The binder, a nanobody, covers a helical surface of a U-box domain-containing protein from flowering plants (Mesangiospermae), where exposed leucines and a tryptophan lie among polar and charged side chains.

Target sequence: MVDEALAILAILASHHEGRAAIGQADTIPVLLEVIRTGSPRNRENAAAILWSLCTSNLEQLKIAKDFGAEEALKDLSETGTDRAKRKAGSILELLQQLEVKEDAVSLSSL

Starting nanobody: EVQLVESGGGLVQPGGSLRLSCVGSGRFSSVFFTGWYRQAPGQEPEFLARIFSDGTTKYADSVKGRFTISRDLAKSTVYLQMDYLKPEDTAVYYCNALDTETEKRAWGQGTQVTVSS

Computed backbone of the complex, before any changes:
């Protein structure tokens, strides 16, 4: 069941029209549950889908925050595959940008 | 990849106003947010303001009420309107943007703002 749903979501998220349809289906809670408890590959794929949804629609990022994405992604960043860790870090950065706070910024990278 | 160029800096008297521009080129449609930062000599960089792709804005408490971030999507430009400027606002001002395709921030080269009587 989870594997089948994730495969469908991964296919949809690879296309612009599919990403719009996923957003209408309220998939964020499902993706976060997979991130919390899925197999290593399923967690990686769910994080990639979550990235696509969150960067295409700010409201999806806010919904992910409301469903506890920060905690789930912190865990993934410690326990996932290398690709999952990288994606978790990217999404955590997006979540940080929703907050009003000063962040450390290296201008030497300029 | 997105490229950014700031302009609009200069010398202004205390109490004055300036409007900075951050012009984007390349794949500006892939930008998730654009932000403004500043750095004075000998100090750490300071976040000022951020505008997301849906128009949502965030401001640092230090500039709230004096600075306004806005955008003109047709021109791929983000602005920082700075009012009631103080000598403490003297710094190099930088814009950046998160490019969702590269998953990296792009930065401009900076524009100098000097507030002095």

Numbering runs sequentially along each chain, without an antibody scheme. Every structure and binding change here is a computer's prediction, not an observation. Each design is compared with the parent, the best so far, and mutations are always in the binder.

Problem: What follows from asparagine in place of both Ser53 and Lys58 in CDR2? The serine has no steady contact, and the lysine grazes target Leu98 and Val100.

Solution: The pair is predicted to be helpful and becomes the parent. Asn53 hydrogen-bonds to the backbone of target Thr55, while Asn58 remains peripheral. The amide's extra reach may explain the gain, though neither mutation is tested alone.

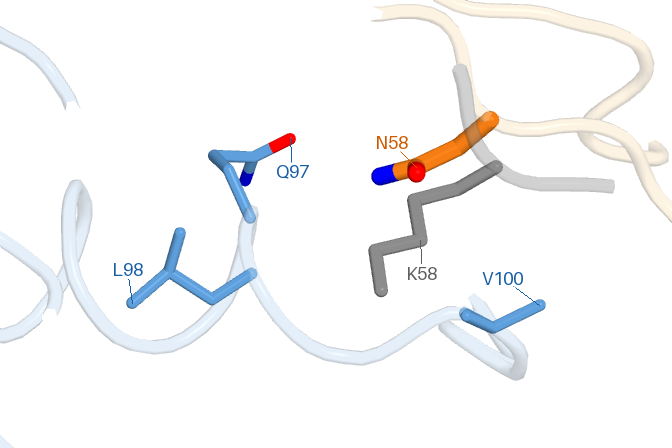
Asparagine in place of Lys58 near target Gln97, Leu98 and Val100, with the old side chain gray, the new orange and target residues blue. In every panel, a dashed line is a polar contact in that particular model; the discussion ignores those that don't recur across predictions.

Problem: How about tyrosine in place of Arg50 (CDR2) and serine in place of Arg105 (CDR3)? Both arginines hydrogen-bond to target Gln97; Arg50 also reaches nearby backbone, and Arg105 forms a salt bridge with target Glu93.

Solution: The design underperforms badly in silico, with no reliable binding position. These replacements probably cannot reproduce the polar links.

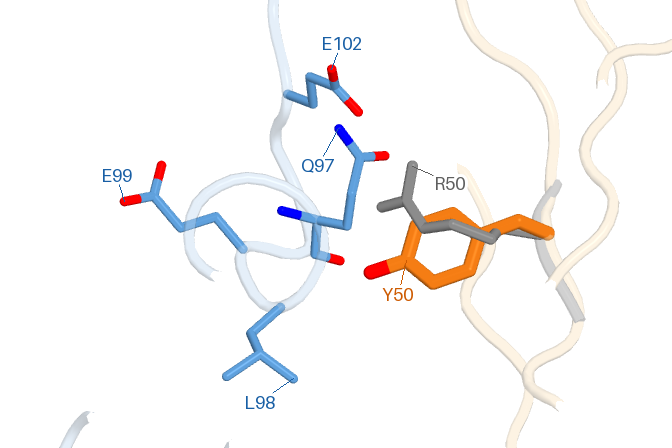
Tyrosine in place of Arg50, overlaid on the parent's pose, near target Gln97 and Glu99.

Problem: What about asparagine in place of Phe52 and aspartate in place of Tyr59, both in CDR2? Phe52 rests against target Leu58 and Gln97; Tyr59 skims target Val100.

Solution: This is predicted to be very harmful, and the docking becomes uncertain. A small amide is likely a poor cover for the leucine.

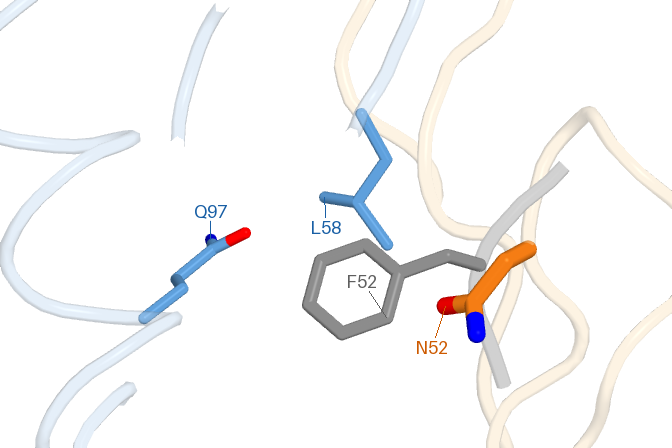
Asparagine in place of Phe52, with target Leu58 and Gln97.

Problem: What happens with serine in place of both Arg50 and Asn53, which hydrogen-bond to target backbone at Gln97 and Glu99, and at Thr55, respectively?

Solution: It underperforms heavily in silico, without a trustworthy complex. Serine may be too short to keep those bonds.

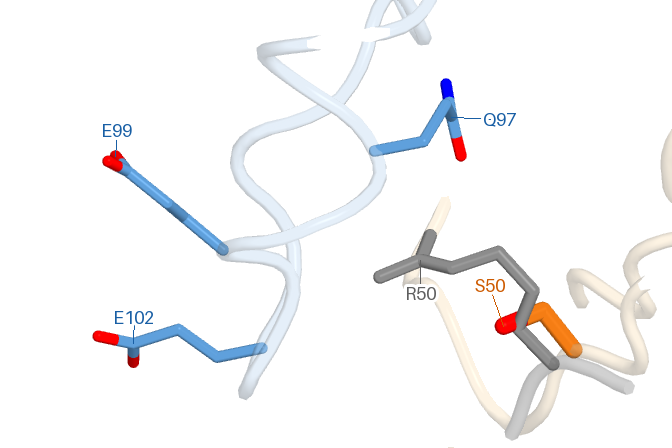
Serine in place of Arg50, near target Gln97, Glu99 and Glu102.

Problem: How does CDR3 take methionine in place of Thr100 and aspartate in place of Glu103? Thr100 lies against target Trp51 and Thr55. Glu103 touches target Trp51, salt-bridges Lys87 and hydrogen-bonds to Ser90.

Solution: Severe harm is predicted, and no dependable pose emerges. Aspartate keeps the charge but may fall short of its partners, and methionine may crowd the site.

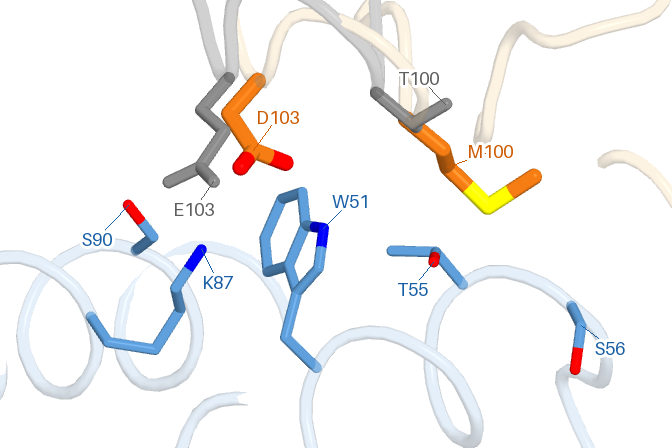
Aspartate in place of Glu103 and methionine in place of Thr100, overlaid on the parent's pose, near target Trp51, Thr55, Lys87 and Ser90.

Problem: What of isoleucine in place of Thr56 (CDR2), which touches target Leu58, and valine in place of Thr100, beside target Trp51 and Thr55?

Solution: The mutations are predicted to be harmless, with no real gain, so the parent stays. Both keep their contacts, and the new valine's backbone hydrogen-bonds to target Trp51. Binder Phe32 and Asp54 lose touch with target Leu58, perhaps offsetting this.

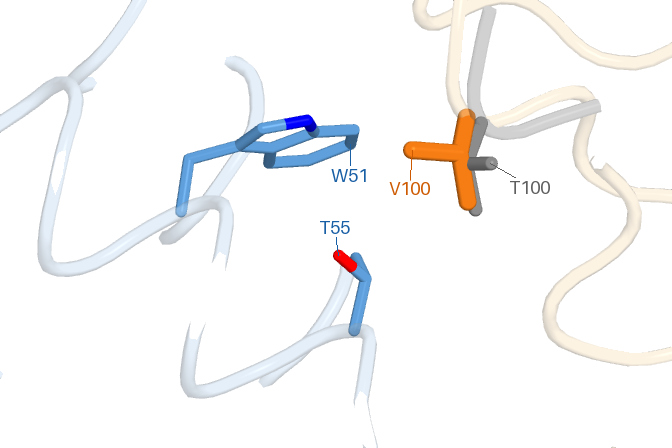
Valine in place of Thr100, with target Trp51 and Thr55.

Problem: What comes of arginine in place of Phe32 (CDR1) and tryptophan in place of Leu98 (CDR3)? Both touch target Leu94, and Phe32 also meets target Cys54, Thr55, Leu58 and Leu61.

Solution: The design underperforms greatly in silico and cannot be placed with confidence. Burying a charge among leucines is probably costly, and tryptophan may not fit.

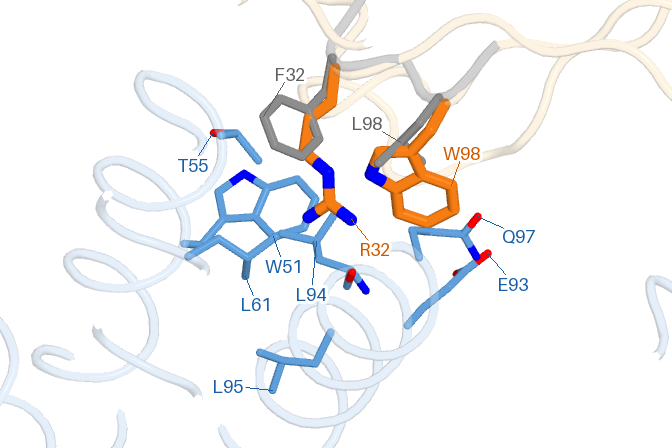
Arginine in place of Phe32 and tryptophan in place of Leu98, overlaid on the parent's pose, near target Thr55, Leu61 and Leu94.

Problem: Asp54 and Thr56 of CDR2 both touch target Leu58. What if tyrosine stands in place of Asp54 and phenylalanine in place of Thr56?

Solution: That is predicted to be highly harmful, leaving the arrangement unresolved. Two rings may overfill the turn or change its shape.

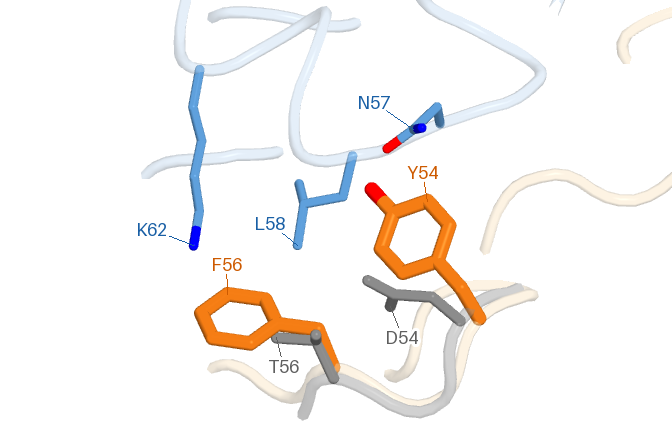
Tyrosine in place of Asp54 and phenylalanine in place of Thr56, near target Asn57, Leu58 and Lys62.

Problem: What results from glutamine in place of Asn53, bonded to target Thr55's backbone, and valine in place of Glu103, partner of target Lys87 and Ser90?

Solution: In silico it underperforms by a wide margin, with no credible docking. Valine cannot make Glu103's polar bonds, and the longer amide may miss the backbone.

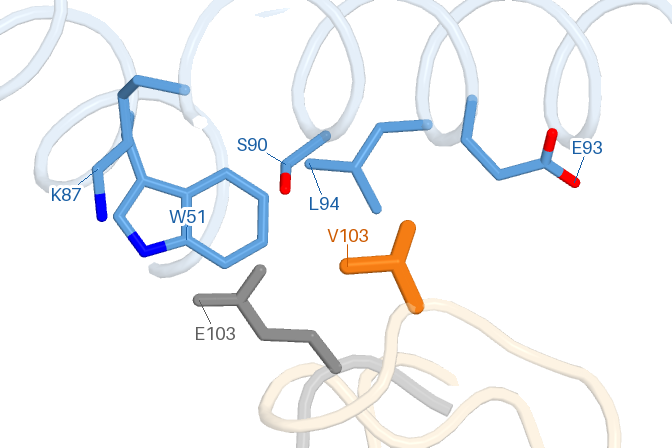
Valine in place of Glu103, near target Trp51, Lys87 and Ser90.

Problem: How does the binder fare with arginine in place of Phe52 and serine in place of Thr56, two neighbors of target Leu58?

Solution: The pair is predicted to be strongly harmful, and the pose is in doubt. Both mutations remove nonpolar surface, which that leucine probably needs.

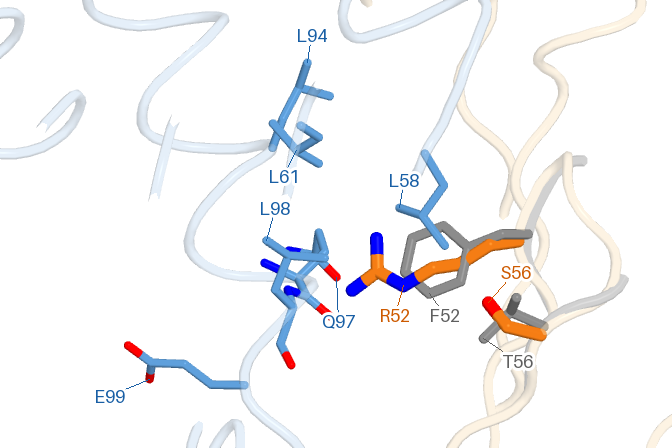
Arginine in place of Phe52 and serine in place of Thr56, overlaid on the parent's pose, near target Leu58 and Gln97.

Problem: What about tyrosine in place of both Leu98, which touches target Leu94, and Glu103, which bonds to target Lys87 and Ser90?

Solution: This design underperforms sharply in silico, lacking a convincing fit. Tyrosine cannot form the salt bridge, and two rings may crowd CDR3.

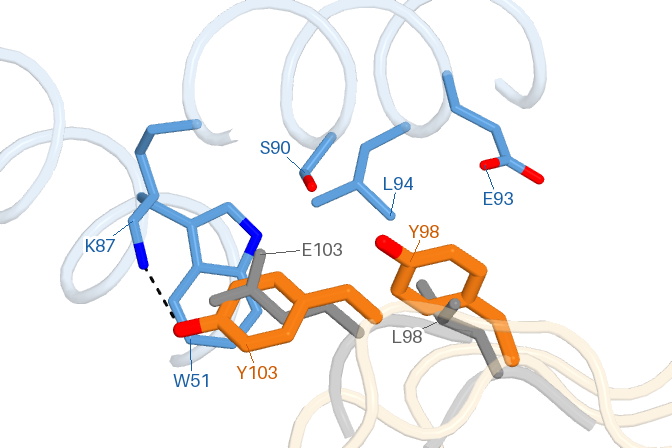
Tyrosine in place of Glu103 and Leu98, near target Trp51, Lys87, Ser90 and Leu94.

Problem: What is the effect of proline in place of Asp54, next to target Leu58, and asparagine in place of Tyr59, which brushes target Val100?

Solution: Great harm is predicted, with no settled binding mode. Such modest contacts hardly explain it; proline may distort the loop.

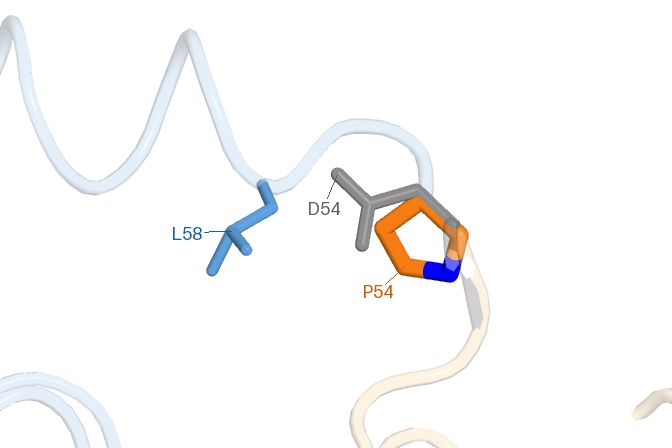
Proline in place of Asp54, with target Leu58.

Problem: What happens with tyrosine in place of Phe52, against target Leu58 and Gln97, and valine in place of Thr100, against target Trp51 and Thr55?

Solution: The design outperforms the parent in silico and replaces it. Tyr52 keeps a ring on target Leu58, while the valine touches target Thr55 and bonds through its backbone to Trp51. Preserving both shapes may help, but several other contacts vanish, so the gain is not fully explained.

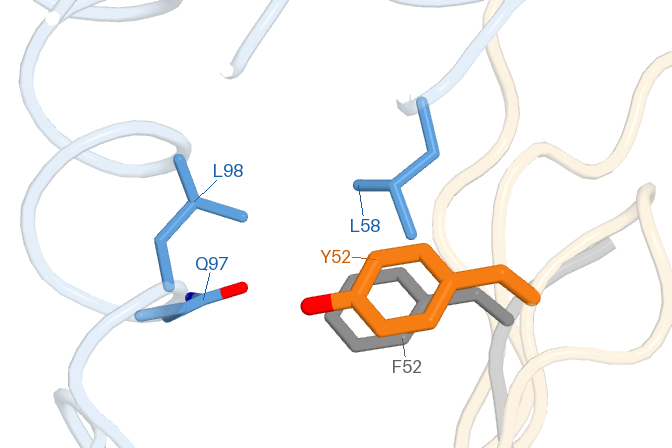
Tyrosine in place of Phe52, with target Leu58, Gln97 and Leu98.

Problem: What follows from phenylalanine in place of Asn53, bonded to target Thr55's backbone, and serine in place of Thr56, on target Leu58?

Solution: These are predicted to be very harmful. Phe53 lies against target Thr55, Ser56 and Leu58 without the hydrogen bond, and the new serine scarcely reaches the leucine. The added packing apparently fails to repay those losses.

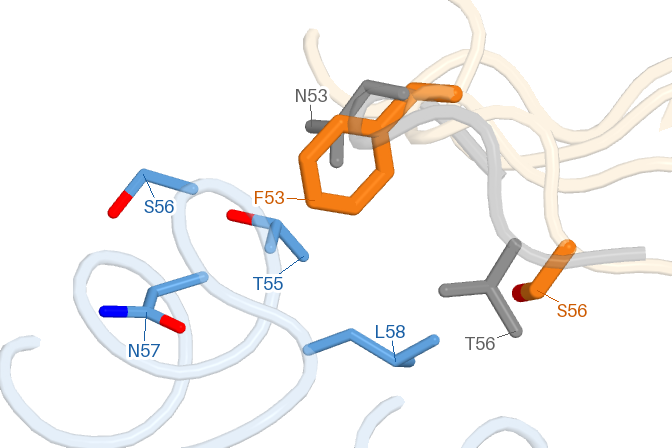
Phenylalanine in place of Asn53 and serine in place of Thr56, near target Thr55, Ser56 and Leu58.

Problem: How about aspartate in place of Tyr52, on target Leu58, and valine in place of Arg105, which salt-bridges target Glu93 and Asp103 and hydrogen-bonds to Gln97?

Solution: It underperforms drastically in silico, and its placement is unreliable. Setting a charge beside a leucine and a nonpolar group beside acids likely mismatches both sites.

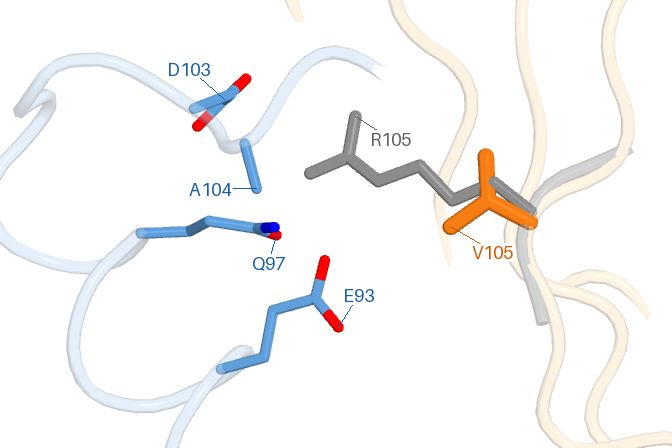
Valine in place of Arg105, overlaid on the parent's pose, near target Glu93, Gln97 and Asp103.

Problem: What of asparagine in place of Arg50 and glutamine in place of Arg105? Both arginines bond to target Gln97 and Asp103, and Arg105 also to target Glu93.

Solution: The mutations are predicted to be helpful, giving a new parent. The pose shifts: Gln105 hydrogen-bonds to target Glu93, Asn50 only grazes the target, and framework Phe47 gains target Lys101. Neither positive charge is essential, then; an amide that still reaches Glu93 may suffice.

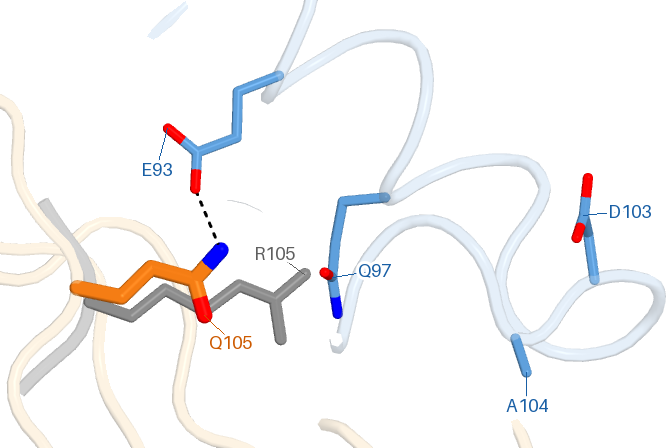
Glutamine in place of Arg105, near target Glu93, Gln97 and Asp103.

Problem: What comes of tyrosine in place of Asn53, bonded to target Thr55's backbone, and leucine in place of Tyr59, now skimming target Lys101?

Solution: The design underperforms in silico. Tyr53 bonds instead to the backbone of target Ser56, Asn57 and Leu58, and Leu59 makes no steady contact. Binder Phe32 loses target Cys54 and Leu58, and Gln105 its hydrogen bond, suggesting the larger ring unsettles the fit.

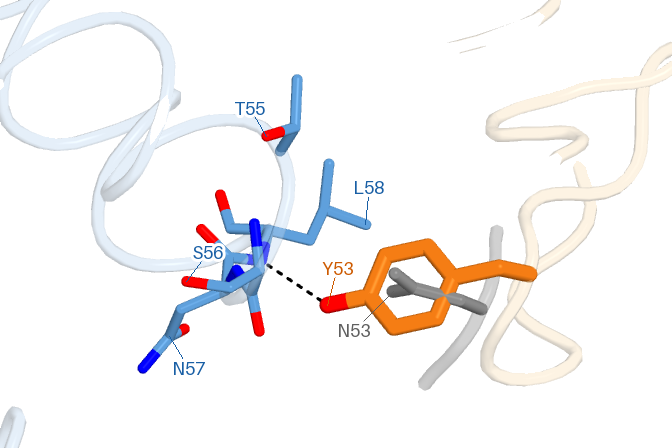
Tyrosine in place of Asn53, with target Thr55, Ser56, Asn57 and Leu58.

Problem: What about isoleucine in place of Val31 (CDR1), which has no steady contact, and methionine in place of Leu98, on target Leu94?

Solution: The pair is predicted to be harmless but no better, and is not kept. Ile31 stays clear of the target, while Met98 touches target Leu94 and Glu93. A flexible nonpolar chain seems to serve as well as leucine.

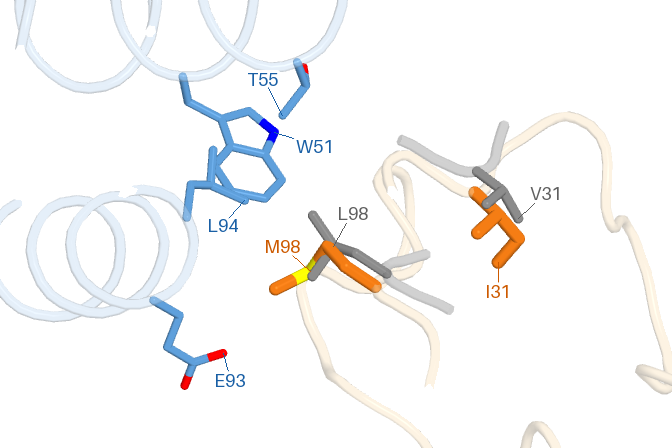
Methionine in place of Leu98 and isoleucine in place of Val31, near target Glu93 and Leu94.

The best design carries Asn50, Tyr52, Asn53, Asn58, Val100 and Gln105. It far outperforms the starting nanobody in silico, with a confidently modelled interface.

Final nanobody: EVQLVESGGGLVQPGGSLRLSCVGSGRFSSVFFTGWYRQAPGQEPEFLANIYNDGTTNYADSVKGRFTISRDLAKSTVYLQMDYLKPEDTAVYYCNALDVETEKQAWGQGTQVTVSS

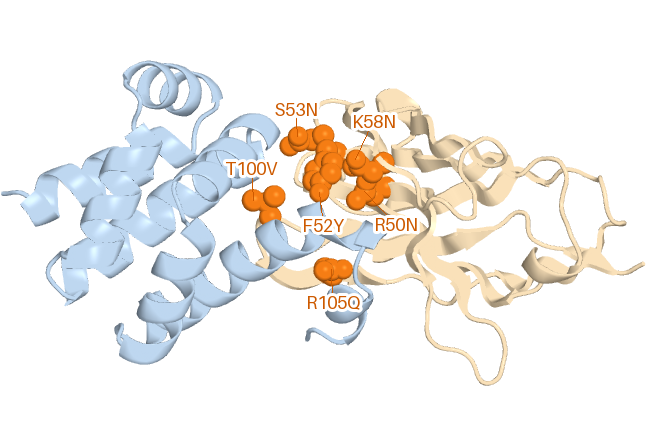
The final complex, with the target pale blue, the binder pale orange and side chains differing from the start as orange spheres.

The predictions favor nonpolar cover for target Leu58, Leu61 and Leu94: phenylalanine at binder position 32, an aromatic ring at 52, threonine or isoleucine at 56, and leucine or methionine at 98. They also favor a compact branched residue at binder position 100, beside target Trp51 and Thr55. Framework Tyr37, Pro45 and Trp107 cover target Leu107, though they are never varied.

Around this core, the favored polar partners are binder Asn53 for target Thr55's backbone, binder Glu103 for target Lys87 and Ser90, and binder Gln105 for target Glu93, accompanied by Asn50. Since the mutations come in pairs, blame is tentative, but the predictions argue against charges at binder positions 32 and 52, added rings at 53, 54, 56 and 98, and shortening or removing the acid at 103.